Student: Which surface of the target does this minibinder cover?

Tutor: It covers a largely hydrophobic patch, formed by a helix and neighbouring strands and loops, on the F subunit of the vacuolar H+-transporting two-sector ATPase from Methanospirillum. All structures and binding effects here are inferred by computation, not observed.

Student: The target sequence is: MKVALLASRRMVMGFLLGGVHRGYVCEDAEASRAHLDACLKDSDIGIILVTRTVASMIPDRIHDVKSSSDLIPVISVIPDVPEPGPFCTG

The 63-residue starting binder is: PSEFDELKEKIEAVETAEEIEEVKEELPKLRSENYEELRTNEEALRKFIDAQMAFAEKYAKIN

Computed backbone of the complex, before any changes:
């Protein structure tokens, strides 16, 4: 099973270098929706990571997918950048 | 400490290209070994994401 990331170019490139299988650069709502739909059709992908910025561009589509009874894949909304040190979120 | 936290600390201590290549393979191994937990445990997934980001930043720095 594979992991896919929908994020900014910087984050996608970094995750691919770290061994993530699929990275989709999402610069606008149209690209984000298309990439998410492609990931949903890929039976090899069990985890789809979507950054908060990307999710904010297609919130209805994210909601619809998470509400569906399709069990594969799991969609998780993650921060766009790592936690900035010991103080957690800002 | 969790395996992801240990890996993140190891990545942050990397200073050479040889060290970063070693940790590069550890990330997919831990992901693969913990795949189902990553699907259900948000804390574990976040720690994996943090380690991935630390790797990406270190890799770009060393380049």
């Amino acid at each position: 099973m594979k992991v896919a990331l929908l994020a900014s170019r910087r984050m996608v490139m970094g995750f691919l270098l770290g061994g993530v299988h699929r990275g989709y650069v999402c610069e606008d709502a149209e690209a984000s929706r298309a990439h998410l739909d492609a990931c949903l059709k890929d039976s090899d992908i069990g985890i789809i990571l979507v950054t908060r910025t990307v999710a904010s561009m297609i919130p209805d589509r994210i909601h619809d997918v998470k509400s569906s009874s399709d069990l594969i894949p799991v969609i998780s909304v993650i921060p766009d950048v790592p936690e900035p040190g010991p103080f957690c979120t800002g | 400490p969790s395996e992801f936290d240990e890996l993140k600390e190891k990545i942050e201590a990397v200073e050479t290209a040889e060290e970063i290549e070693e940790v590069k393979e550890e990330l997919p191994k831990l992901r693969s070994e913990n795949y189902e937990e990553l699907r259900t445990n948000e804390e574990a997934l976040r720690k994996f994401i943090d380690a991935q980001m630390a790797f990406a930043e270190k890799y770009a720095k060393i380049n």

What does R31T, in binder helix 2, do?

Tutor: Computed binding is about level, so the parent sequence, our running best, stays. Arginine lies against target V3 and hydrogen-bonds to the G19 backbone, whereas threonine only grazes V3. New contacts from binder L27 and P28 to target G18 and G19 may compensate.

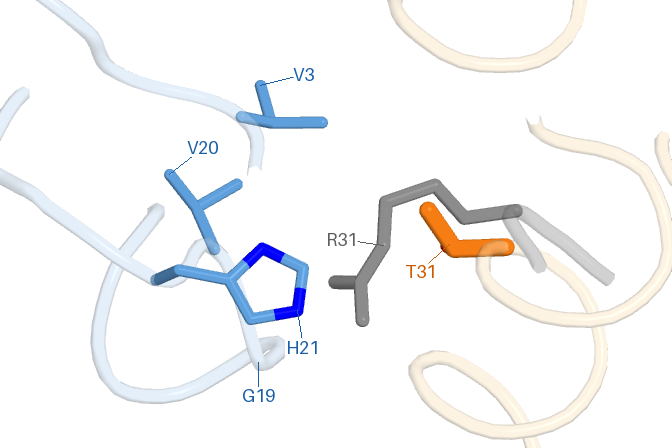
R31T near target V3 and G19, with the old side chain gray, the new one orange and target residues blue. In every panel, a dashed line is a polar contact in that particular model; the text goes by what most predictions agree on, which may be fewer bonds.

Student: What about Y35V with Q52M?

Tutor: The pair ranks far lower, with no reliable placement on the target. In the parent sequence, Y35 of helix 2 nestles among target M1, K2, V3, G46 and I47, making backbone hydrogen bonds, while Q52 of helix 3 meets target F15 and G18. Valine may be too short to replace the ring, but neither substitution is isolated.

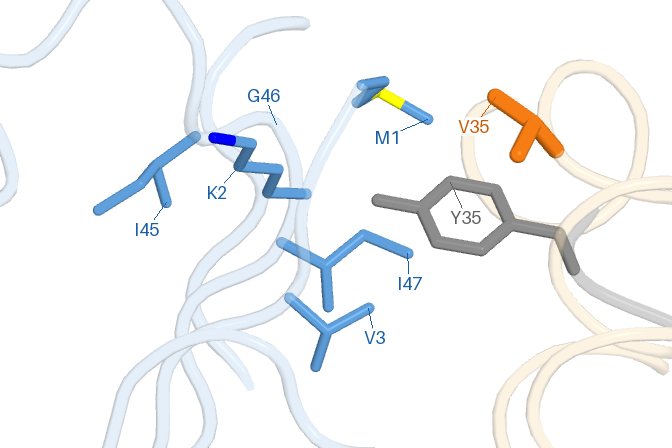
Y35V beside target M1, K2, V3 and I47.

Student: And Y35F with F55L?

Tutor: Computed binding goes down. F35 lacks tyrosine's hydrogen bonds and its contact with target V3. On helix 3, F55 covers target L17 and G18, but leucine merely brushes G18. Binder R39 also loses its hydrogen bond to target G46, and binder I49 leaves target F15. Either substitution could be responsible.

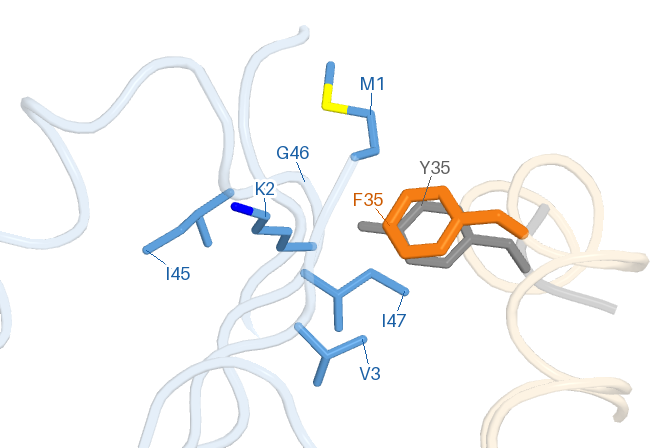
Y35F beside target M1, K2, G46 and I47.

Student: How do R31W and A56V fare?

Tutor: They rank higher and enter the parent sequence. Tryptophan trades arginine's hydrogen bond for broader packing across target V3, G19, V20 and L49. On helix 3, valine keeps alanine's contact with target G14 and adds F15. Binder L27 and P28 gain contacts and Q52 bonds to the target F15 backbone, though R39 loses its hydrogen bond. Burying more nonpolar surface probably helps, with credit going to the pair.

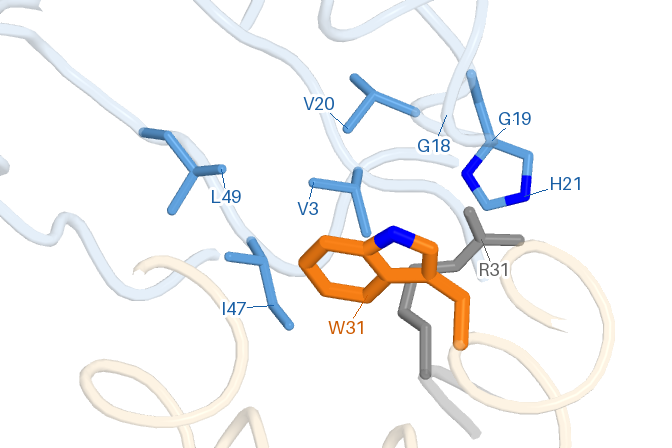
R31W among target V3, G19, V20 and L49.

Student: What happens with R46K and I49K in helix 3?

Tutor: Computed binding drops sharply, and no dependable pose emerges. Binder R46 touches target P79 near the like-charged target R52, while binder I49 rests on target F15, L49 and I78. Placing a charge in that greasy cluster is a plausible cause, although R46K may contribute.

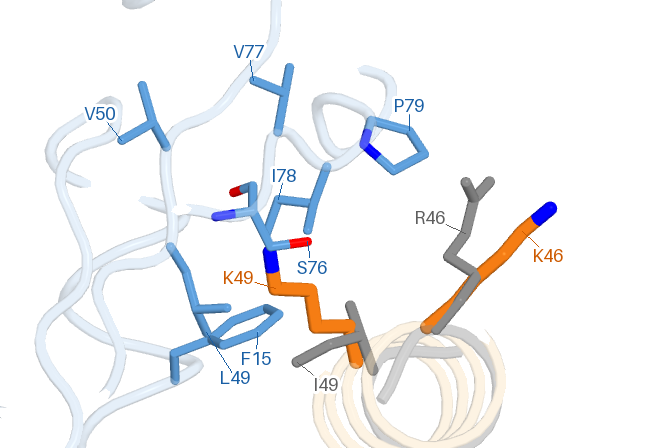
I49K and R46K overlaid on the earlier pose, with target F15, L49, I78 and P79.

Student: And W31E with Y59V?

Tutor: This variant underperforms in silico and docks differently. E31 leaves tryptophan's patch for target V77, I78 and P79, forming a salt bridge with target R52. Binder position 59, in helix 3, moves from target L17 to L71 and I72. A new salt bridge evidently need not repay the loss of the original packing.

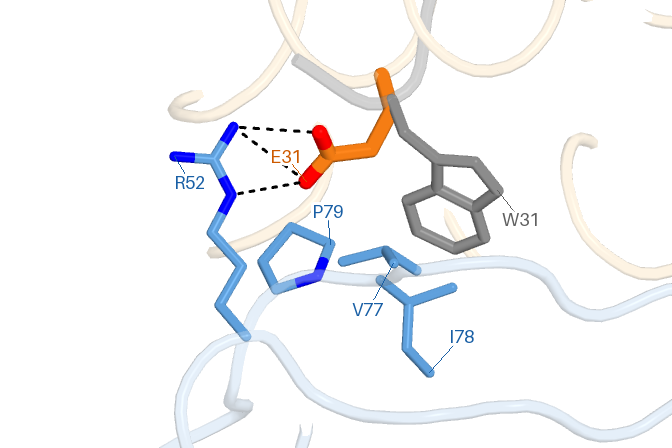
W31E with the old binder overlaid on the new pose, near target R52, V77, I78 and P79.

Student: What do P28L and R39Q do in helix 2?

Tutor: They are expected to reduce affinity greatly, and the binder's position becomes uncertain. In the parent sequence, P28 touches target G19, and R39 lies along target I47 and V74. Glutamine has less reach and no charge, but replacing proline could matter too.

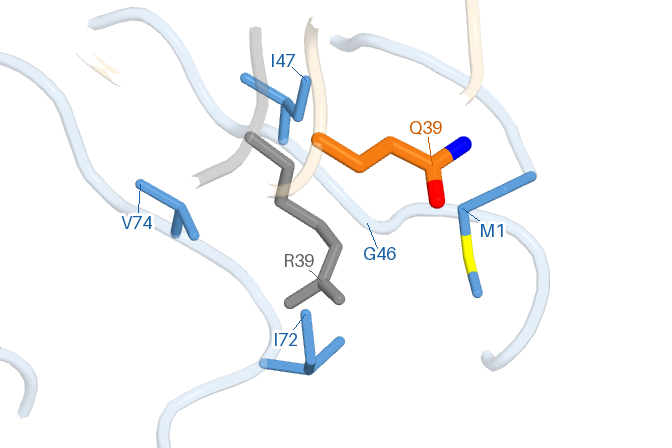
R39Q near target G46, I47 and V74.

Student: How about L38K with F55Y?

Tutor: That round ranks far lower, without a trustworthy pose. L38, in binder helix 2, hardly reaches target I47, while F55 sits over target L17 and G18. Both substitutions add polarity near nonpolar surface, which may be the cost.

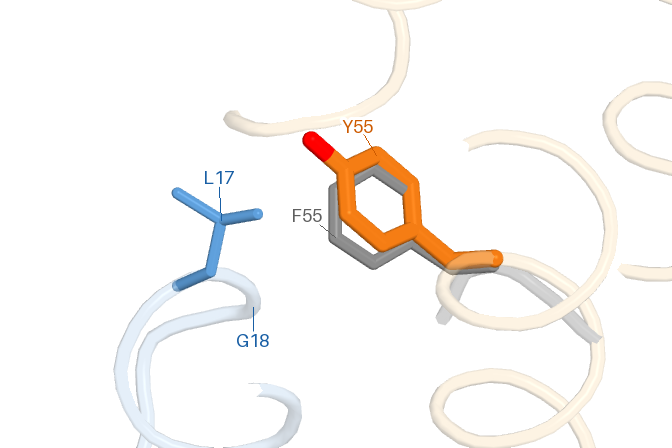
F55Y overlaid on the earlier pose, beside target L17 and G18.

Student: What does R39L do alone?

Tutor: Computed binding falls steeply, and the complex cannot be modelled with confidence. Although arginine's partners, target I47 and V74, are hydrophobic, leucine does not stand in for it. Arginine's length or charged tip probably matters.

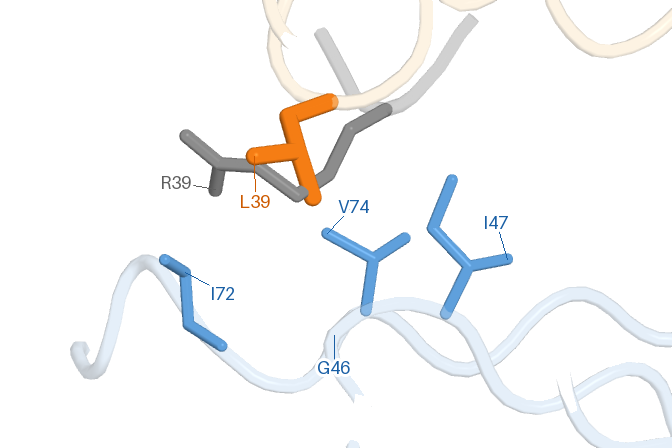
R39L near target I47, I72 and V74.

Student: And L45F alone, in helix 3?

Tutor: It underperforms badly in silico, leaving no convincing pose. Binder L45 meets target L49 on a strand, where a rigid, larger ring may fit poorly.

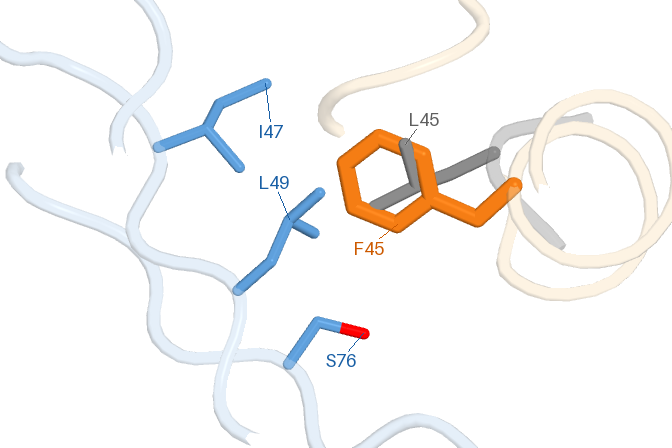
L45F beside target I47, L49 and S76.

Student: What about Y35E?

Tutor: It is expected to reduce affinity severely, and no clear docking remains. Glutamate removes the ring lying between the target's first residues and I47, and presumably puts a charge where shedding water is costly.

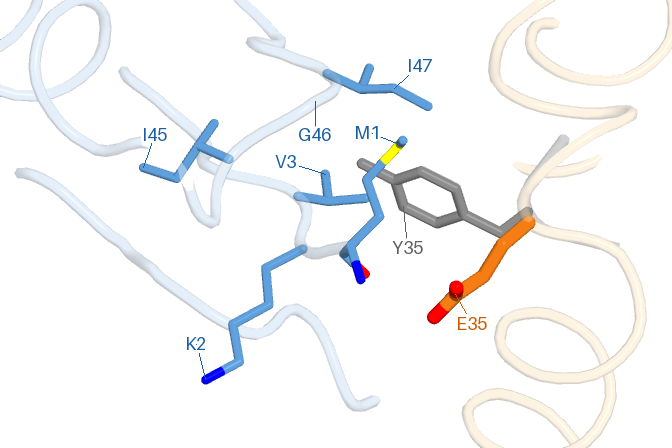
Y35E among target M1, K2, V3 and I47.

Student: How does Y35F do with Q52L?

Tutor: This pair outperforms the parent sequence in silico and is carried forward. F35 keeps all of tyrosine's packing partners, and L52 still covers target F15 and G18, though both give up backbone hydrogen bonds. Binder W31 gains a bond to the target G18 backbone and R39 reaches target I72, while P28 leaves target G19. Leucine may suit this nonpolar spot, but Y35F's earlier loss involves a different partner and background, so credit cannot be divided.

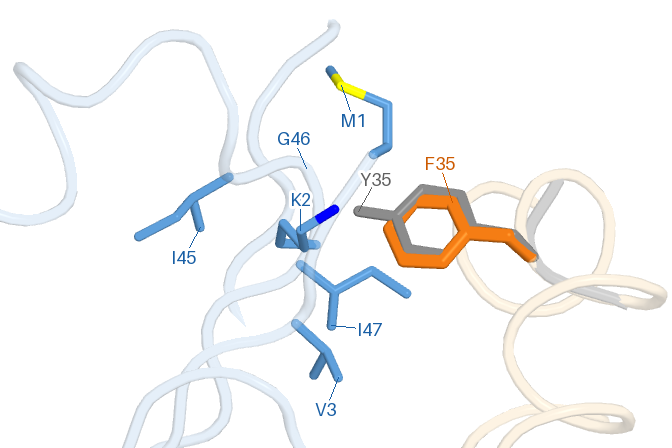
Y35F among target M1, K2, V3, G46 and I47.

Student: And F35Y with R39K?

Tutor: The variant ranks far lower and has no settled pose. R39 in the parent sequence spans target G46, I47, I72 and V74 and hydrogen-bonds to the L71 backbone. Since tyrosine fills F35's site in earlier designs, suspicion falls on lysine, which lacks arginine's broad, flat tip.

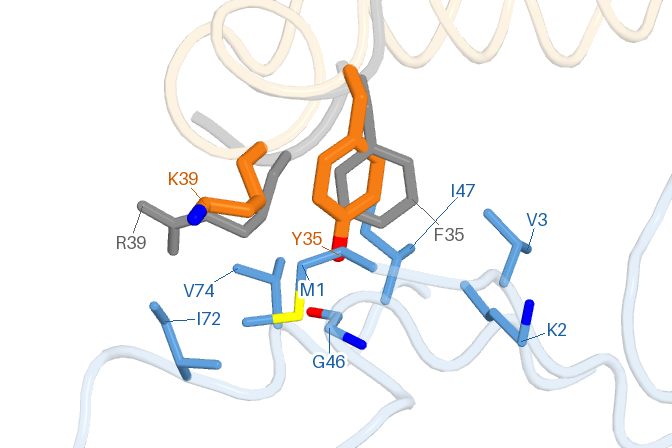
F35Y and R39K with target M1, V3, I47, I72 and V74.

Student: What comes of K24R with L45F?

Tutor: Computed binding goes down a long way. Position 24, in binder helix 2, touches target L17 with either side chain. F45 keeps target L49 and adds S76, but binder I49 loses target F15. The ring may disturb neighbouring packing, consistent with L45F alone.

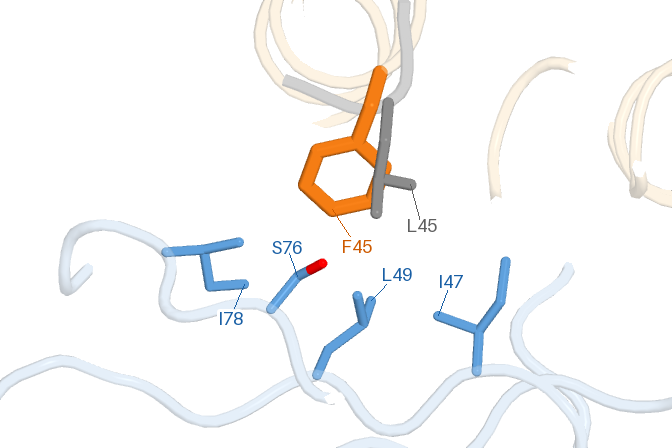
L45F near target L49, S76 and I78.

Student: What about L38W?

Tutor: It ranks much lower. Tryptophan, like leucine, only skims target I47. Binder M53 gains target V81, but binder K24, R39 and L45 lose target L17, I72 and L49, respectively. The bulk seems to unsettle the interface without adding useful packing of its own.

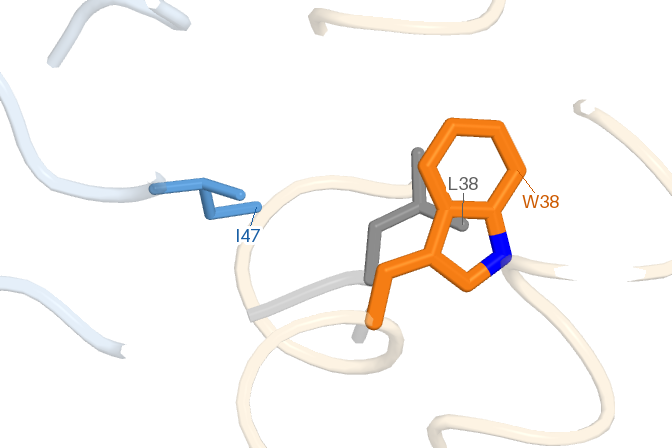
L38W beside target I47.

Student: And F35A with V56L?

Tutor: A large reduction in affinity is expected. Alanine retains only faint contact with target M1 and I47, while L56 keeps target G14 but swaps F15 for L17. Gains elsewhere, including a hydrogen bond from binder S32 to target H21, do not compensate. Vacating the ring's site is a likely cause, though V56L is not tested separately.

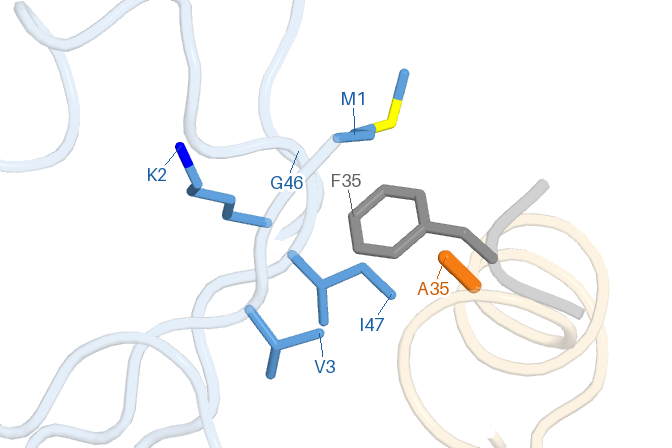
F35A among target M1, K2, V3 and I47.

Student: What does K24R do by itself?

Tutor: Computed binding goes up, and R24 joins the parent sequence. Both side chains lean on target L17, so the contacts do not explain the gain. The result does point to L45F as the liability in their shared round.

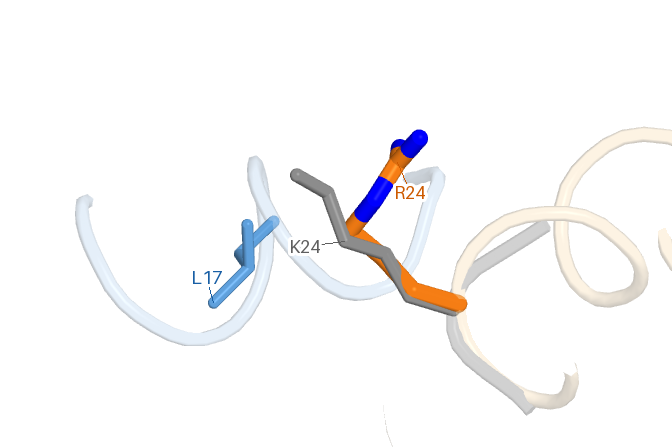
K24R beside target L17.

Student: How about K47R and M53F in helix 3?

Tutor: They are expected to enhance affinity, and both are kept. Methionine here touches target F15 and P79, whereas phenylalanine stretches from M11 and F15 on the target helix to loop residues D80, V81 and P82. Binder position 47 makes no lasting contact either way, so the ring is a plausible but unisolated explanation.

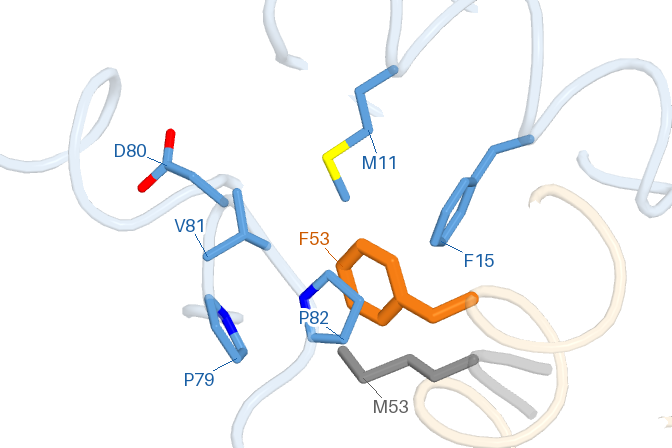
M53F with target M11, F15 and P79 through P82.

Student: And F35L with L52F?

Tutor: They underperform heavily in silico. L35 holds target M1 and I47 but loses K2, V3 and G46. F52 adds target V20 to F15 and G18, yet binder W31 and R39 lose their backbone hydrogen bonds, and binder I49 parts from target L49. One site may be underfilled and the other crowded.

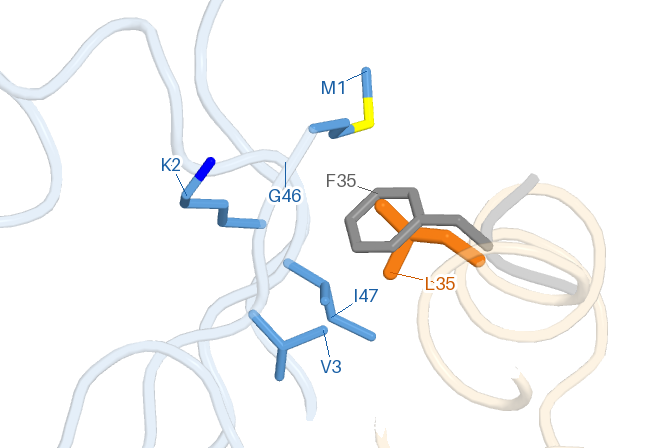
F35L among target M1, K2, V3, G46 and I47.

Student: Which design is best overall?

Tutor: The one carrying K24R, R31W, Y35F, K47R, Q52L, M53F and A56V ranks far higher than the start and has a confidently predicted interface.

Its sequence is: PSEFDELKEKIEAVETAEEIEEVREELPKLWSENFEELRTNEEALRRFIDALFAFVEKYAKIN

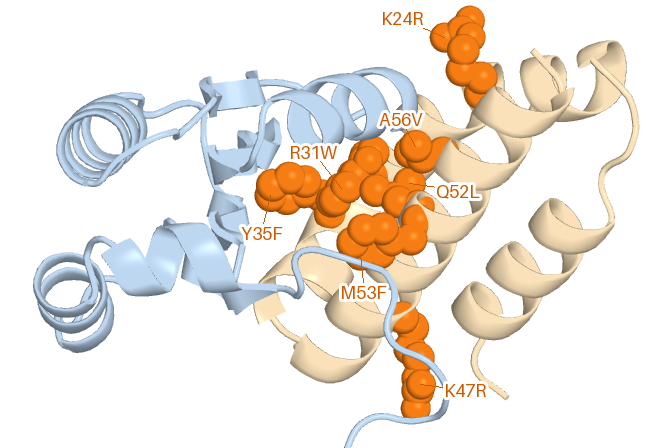
The whole final complex, with the target pale blue, the binder pale orange and side chains that differ from the start as orange spheres.

Student: What does this target want from a binder?

Tutor: The predictions favor nonpolar side chains sized to each site. On binder helix 2, that means tryptophan at 31 over target V3, G19 and V20, and an aromatic ring at 35 between the target's first residues and I47. They also favor arginine at 24 and at 39, where every variant with a replacement ranks far lower.

On helix 3, they favor L45 and I49 against the target's strands, with L52, F53 and V56 around target F15, and F55 and Y59 retained beside target L17. Several of these preferences rest only on paired substitutions.

They disfavor acidic residues at binder positions 31 and 35, smaller side chains at 35, extra bulk at 38 and 45, and probably a charge at 49. An added contact tends not to raise computed binding when it comes at the expense of the surrounding packing.